User: The target is a NUDIX domain-containing protein from Rhodobacterales: MIYKACPVALHPDGAPRRVPVFEHPLAGLQLVKGTVRAGEDPTRAAARELFEESGLETRAAIPLGQSDGIVAGERWHFALCRIAPPVRERWQHHCADDGGHLFKFHWIALDEPSDLPAPFDAALAQMRALL

The starting binder is a nanobody, numbered sequentially along its chain: QVQLVESGGGLVQPGGSLRLSCAASGFTISTSIMGWFRQDPGKEREFVAALTVSRDNAAYADSVKGRFTISRDNAKNTLYLQMNNPKPEDTAVYYCARFLLYEDEDDDGKDYYWGQGTQVTVSS

Co-folded model of the target and the binder:
Amino acid sequence: MIYKACPVALHPDGAPRRVPVFEHPLAGLQLVKGTVRAGEDPTRAAARELFEESGLETRAAIPLGQSDGIVAGERWHFALCRIAPPVRERWQHHCADDGGHLFKFHWIALDEPSDLPAPFDAALAQMRALL
Amino acid sequence: QVQLVESGGGLVQPGGSLRLSCAASGFTISTSIMGWFRQDPGKEREFVAALTVSRDNAAYADSVKGRFTISRDNAKNTLYLQMNNPKPEDTAVYYCARFLLYEDEDDDGKDYYWGQGTQVTVSS
């Protein structure tokens, strides 16, 4: 069983509810997620991955739940991450993992259809269900 | 104007049960993310349970899963924590909390509104 953390980071301006997505140079739109380290609290892992991949700083986080239905063999822990203002509507962030990548971020409406590919479309649906 | 008032704490035997209540005023709990935290003296508050806006979704700390149940009564604007089969390590001050999501809910940069706490002591 591989454990993943998926931050549910809501835009601080409120309605409509929005979450960050990024354009991967090779793979298109993605949600932030990452592997939970051995002995690491999954809620802290969600906040850590959010910062590492996007630069967004988490003021406070709480667990929302988990799902085994996103990717076979993986358990995804979802955590609500309250974002420290100020926020930008679009930005770029260098993620150092795996030799470094430039991720291009923007916000999408949580409650609207999206262009996210699998498995991220399922992850977005799970975010809706858990909130 | 937001207030959270916990009650129902006290002394309980291991294997018994206790129900904590949190009466909320100044906001509607059915549209808020609510939780229970606990704190030992000299330590940071520890997550116990949360209840989201979705009626069927509750999250629990692993240490209480299967023993504690979070719930709410929307007509009474009251949050509950049912503590079954408590253990001595569950001894703590228990706090009701409202998790703040957005800047327009935020007053002075707070992340939570907290109650005053209620002591639960599980005899050993």

Where do they meet?

Expert: At a largely hydrophobic patch formed by target strand residues A60, I62, P63, L64 and L80 and the terminal L130 and L131, alongside target R59, R82 and the P12 loop. The binder's CDR2 meets the terminus. In CDR3, F99 rests on the strands, while D106 and D111 form salt bridges with both arginines. All structures and binding effects here are computed predictions, not laboratory measurements.

User: Tell me what I33→W/E103→Y/Y112→G does to affinity.

Expert: It sharply lowers predicted affinity. Binder I33 grazes target I62 and L80, E103 hydrogen-bonds to target P12 backbone to backbone, and Y112 covers target A60 and I62. The variant has no reliable pose; crowding or the lost ring could be responsible.

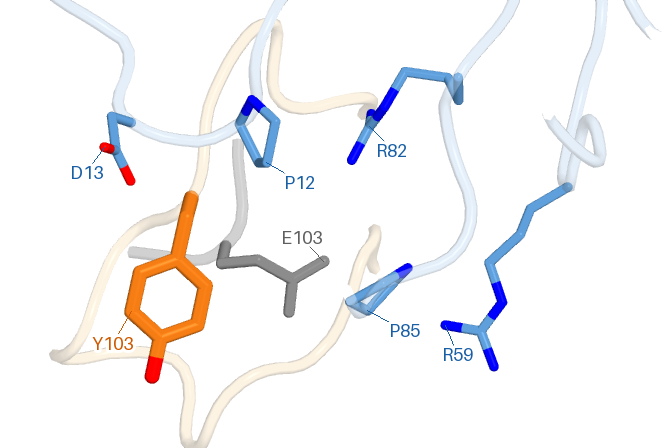
E103→Y near target P12 and P85, with the old side chain gray, the new one orange and target residues blue. These views use one predicted model apiece and draw its polar contacts as dashes; the text counts only contacts that most of the models share.

User: Where does T52→Y/K110→A/Y112→F stand relative to the start?

Expert: Ahead in predicted binding, so it becomes the parent sequence for further swaps. Binder T52 touches target L131 and bonds to the L130 backbone. Y52 instead spreads over target I62, L64, L80 and L131 and bonds to the P63 backbone. The other two positions keep their contacts, suggesting that a ring filling this greasy patch helps, though this round cannot separate the swaps.

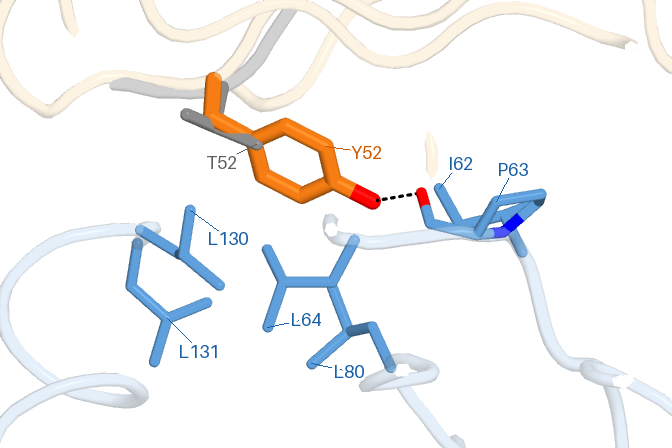
T52→Y among target I62, P63, L64, L80 and L131.

User: Report the expected outcome of V53→R/L100→D/A110→D.

Expert: Likely much impaired. Binder V53 brushes target L131, while L100 and A110 bond to target R82 through their backbones. The variant cannot be placed confidently, so which new charge matters is unclear.

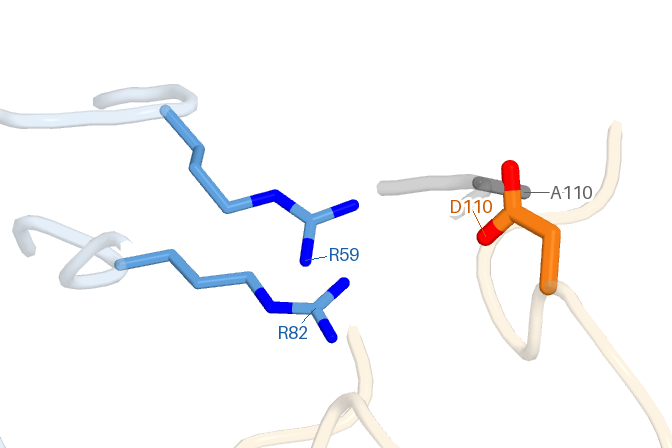
A110→D laid onto the parent's pose, near target R59 and R82.

User: Should I expect V53→T/Y102→R/A110→D to boost binding?

Expert: Yes, a boost is predicted, and this becomes the parent sequence. Binder T53 and D110 keep their predecessors' contacts. Y102 lies against target L10, P12 and G14, whereas R102 retains only G14, and binder S54 and L101 also lose contacts. These changes do not explain the gain, but D110 is evidently tolerated here.

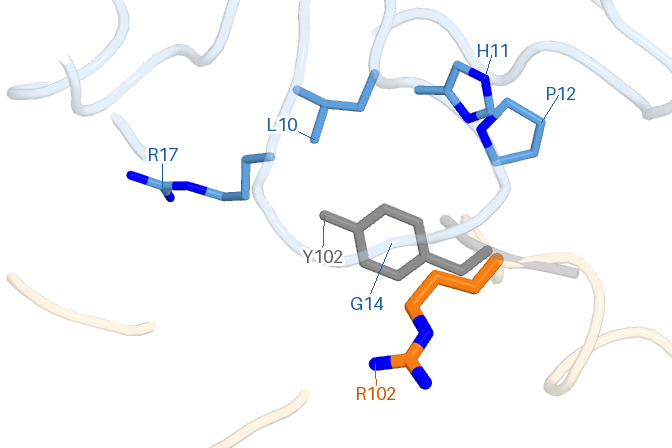
Y102→R near target L10, P12 and G14.

User: Describe the change in predicted affinity from L100→I/L101→R/D111→S.

Expert: Predicted affinity falls steeply, with no dependable pose. Binder L101 touches target L80, and D111 pairs with target R59 and R82. Removing an acid while adding a positive charge near those arginines is plausibly unfavorable.

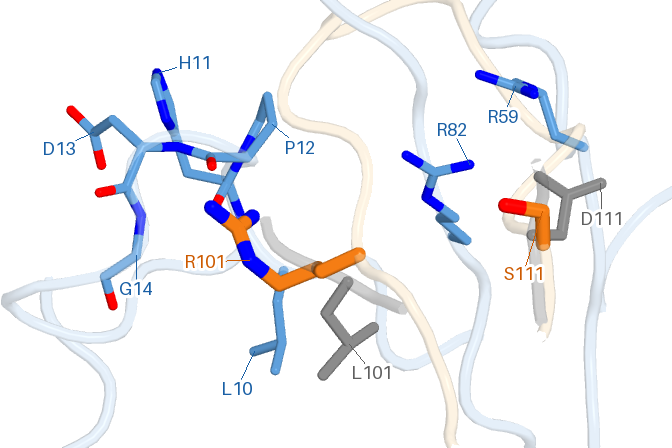
L101→R/D111→S laid onto the parent's pose, near target L10, R59 and R82.

User: What does R55→I/L101→W/D110→S do to affinity?

Expert: It greatly lowers modelled affinity. Binder position 55 lets go of target A129, and W101 meets target L10 and G14 instead of L80, while S110 keeps the backbone bond. Binder N57 and A59 also lose contacts, so the bulky indole may disturb the wider fit.

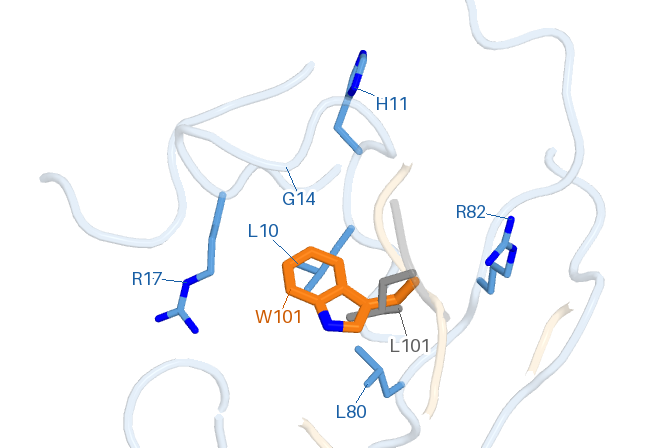
L101→W near target L10, G14 and L80.

User: Where does Y52→T alone stand against the parent sequence?

Expert: Far behind, by prediction. Threonine regains its bond to target L130 but gives up the P63 bond and the packing against I62, L64 and L80. This isolates the tyrosine's value: threonine seems too short to cover the patch.

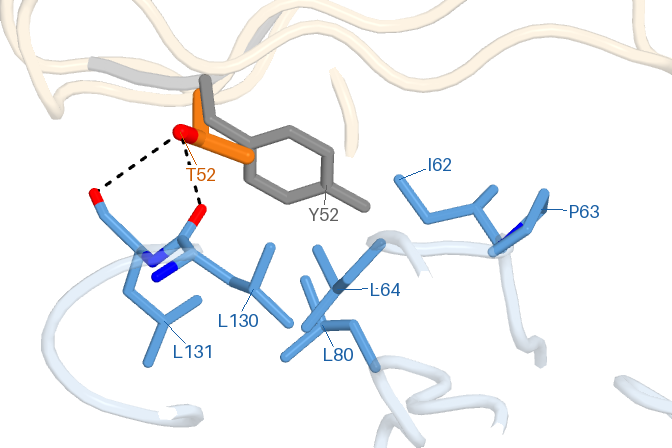
Y52→T among target I62, P63, L64, L80 and L130.

User: Report the expected outcome of Y52→T/T53→I/G109→D.

Expert: Likely severely impaired. The tyrosine's packing disappears again, I53 still only skims target L131, and D109 loses glycine's backbone bond to target R59. Binder E103 and D106 shed contacts too, perhaps because CDR3 needs glycine's flexibility.

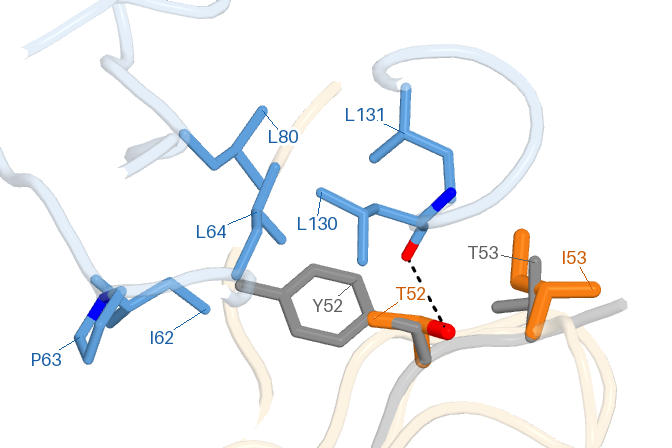
Y52→T/T53→I near target I62, L64 and L131.

User: Should I expect F99→E/D106→T/D111→T to boost binding?

Expert: No, expect a large decline. Binder F99 lies across target A60, I62, L80 and R82, and both aspartates pair with the target arginines. No credible pose emerges, plausibly because a charge lands on hydrophobic surface while those salt bridges vanish.

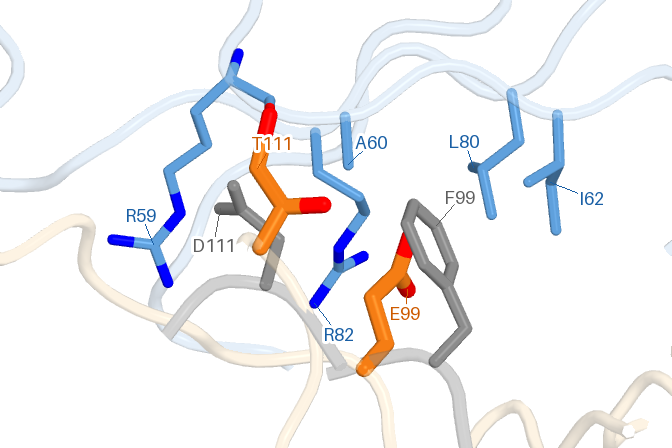
F99→E/D111→T near target R59, I62, L80 and R82.

User: Describe how affinity responds to N57→D/D110→Y/D111→E.

Expert: Predicted affinity drops heavily, and the pose is uncertain. Binder N57 bonds to the backbone of target L64 and L130, and aspartate lacks its amide donor. Beside target R82, bulkier Y110 or longer E111 could also spoil the fit.

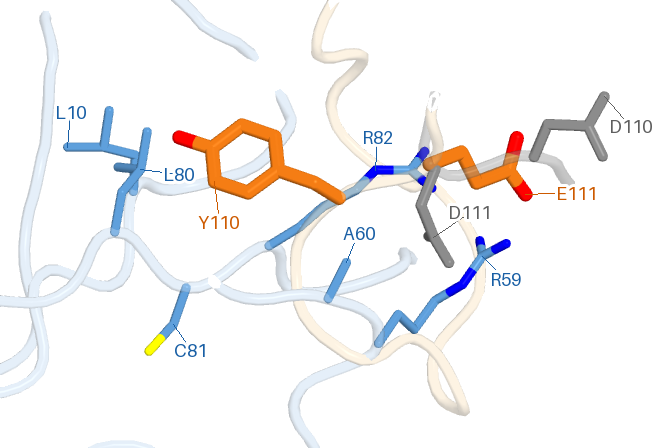
D110→Y/D111→E laid onto the parent's pose, near target R59 and R82.

User: Tell me what D111→W does to affinity.

Expert: It lowers computed affinity. Tryptophan still touches target A60 and R82 and adds a backbone bond to the latter, but cannot replace the salt bridges. Binder E103 picks up target R59, while binder F99 and L101 lose some strand packing. A small acid appears to suit this spot better.

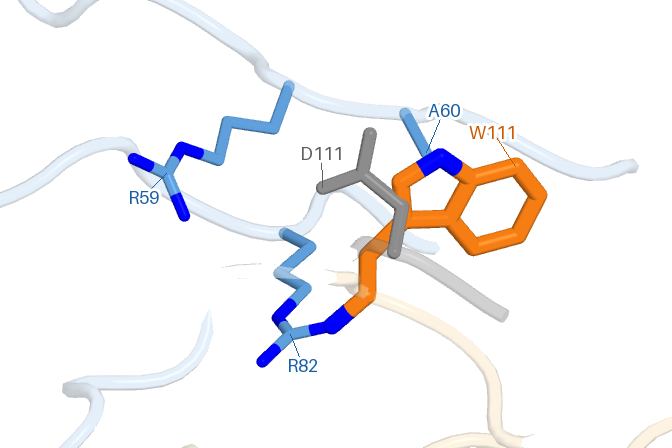
D111→W beside target R59, A60 and R82.

User: Where does L100→K stand relative to the parent sequence?

Expert: Ahead in the predictions, and it is carried forward. Lysine keeps the backbone bond to target R82 and now also lies against that residue, perhaps using its long hydrocarbon stem despite the like charges. Binder I33, T53 and L101 gain contacts with target L80, L131 and L10, respectively. D106 loses its bridge to target R82, and F112 leaves target A60.

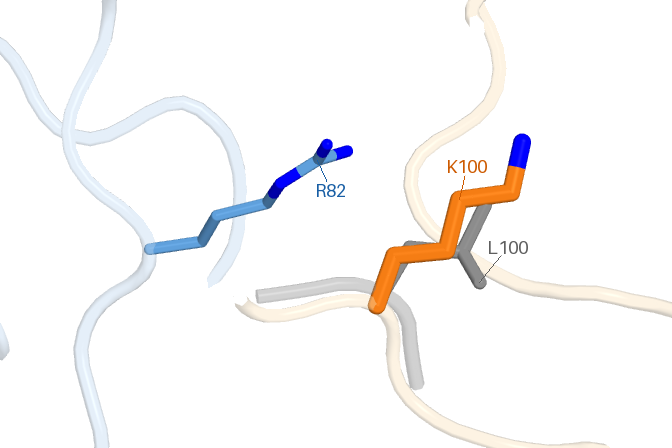
L100→K beside target R82.

User: Report the expected outcome of Y52→V/N57→Y/D107→E.

Expert: Likely far weaker, without a trustworthy modelled pose. Binder D107 has no stable contact, so suspicion falls on CDR2: valine lacks the ring reaching target P63 and L64, and tyrosine replaces the compact amide bonding to target L64 and L130.

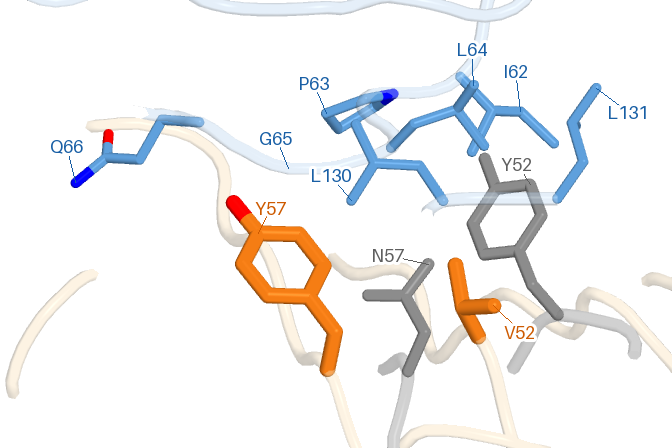
Y52→V/N57→Y near target P63, L64, L130 and L131.

User: Should I expect a boost from D110→W?

Expert: No, a steep decline is predicted. Binder position 110 bonds to target R82 through its backbone as lysine, alanine, aspartate or serine. Tryptophan leaves the pose unresolved, suggesting there is little room for a large ring.

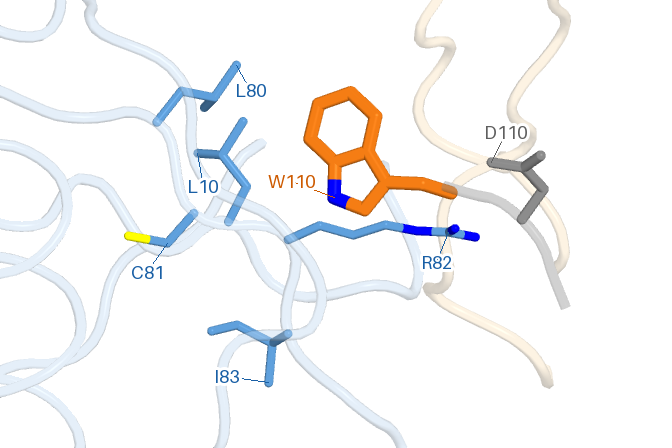
D110→W laid onto the parent's pose, near target L80 and R82.

User: Describe the effect of A50→D on affinity.

Expert: Predicted affinity falls drastically, and no convincing pose remains. Binder A50 lightly touches target I62 and P63, so aspartate probably buries an unpaired charge against nonpolar surface.

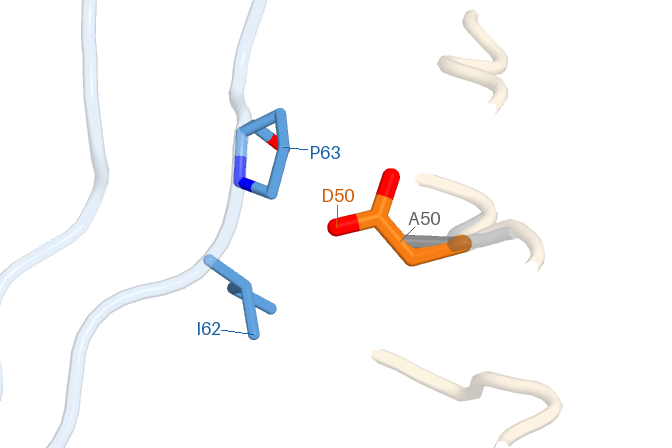
A50→D laid onto the parent's pose, near target I62 and P63.

User: What does F99→Y/R102→H/F112→R do to affinity?

Expert: It cuts expected affinity substantially. Both binder phenylalanines touch target I62, and R102 now hydrogen-bonds with target D13 and R82. Added polarity on the strands may hurt, but without a reliable pose no single swap can be blamed.

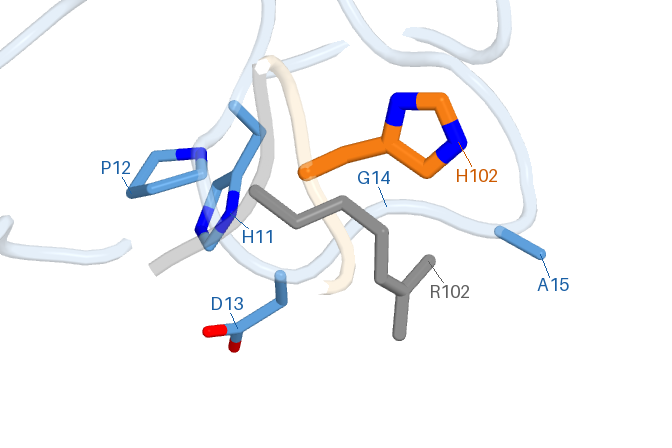
R102→H near target P12, D13 and G14.

User: Where does Y52→T/R102→Y/F112→Y stand against the parent sequence?

Expert: Behind it in predicted binding. Binder T52 gives up target P63 and L64 for a bond to L130. Y102 gains target P12 but loses arginine's hydrogen bonds, and Y112 regains target A60. The decline agrees with Y52→T alone, though the other swaps' shares are unknown.

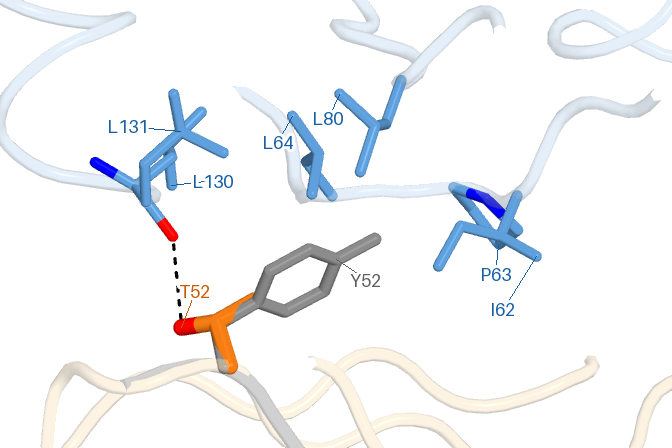
Y52→T near target P63, L64, L130 and L131.

User: Which design is best overall, and what does this target want?

Expert: The best carries T52→Y/V53→T/L100→K/Y102→R/K110→D/Y112→F. It is predicted to bind far better than the start, with a confidently modelled interface: QVQLVESGGGLVQPGGSLRLSCAASGFTISTSIMGWFRQDPGKEREFVAALYTSRDNAAYADSVKGRFTISRDNAKNTLYLQMNNPKPEDTAVYYCARFKLREDEDDDGDDFYWGQGTQVTVSS

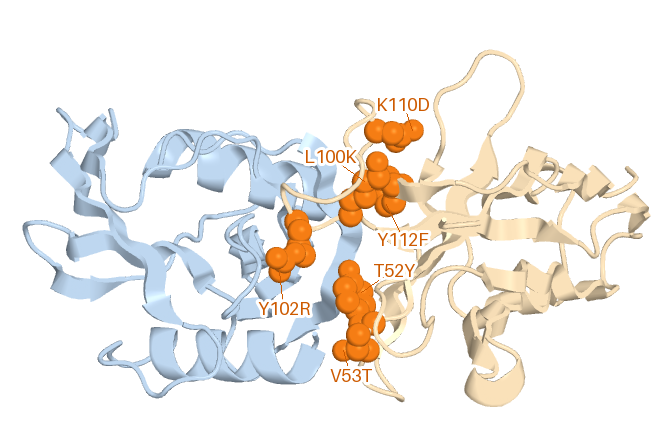
The final complex, with the target pale blue, the binder pale orange and side chains that differ from the start as orange spheres.

The predictions favor hydrophobic cover for the target's strands, most clearly from binder Y52, accompanied by F47, F99, L101 and F112. They also favor a short acid at binder 111, facing target R59 and R82, and lysine over leucine at binder 100. Around that core, binder T53, N57, R102 and E103 hydrogen-bond to the target's backbone, although no round tests them individually.

They disfavor shrinking binder Y52, putting an acid at binder 50, and placing tryptophan at binder 110 or 111. Less certainly, since those swaps come in groups, they argue against more polar side chains at binder 99 and against arginine or tryptophan at binder 101.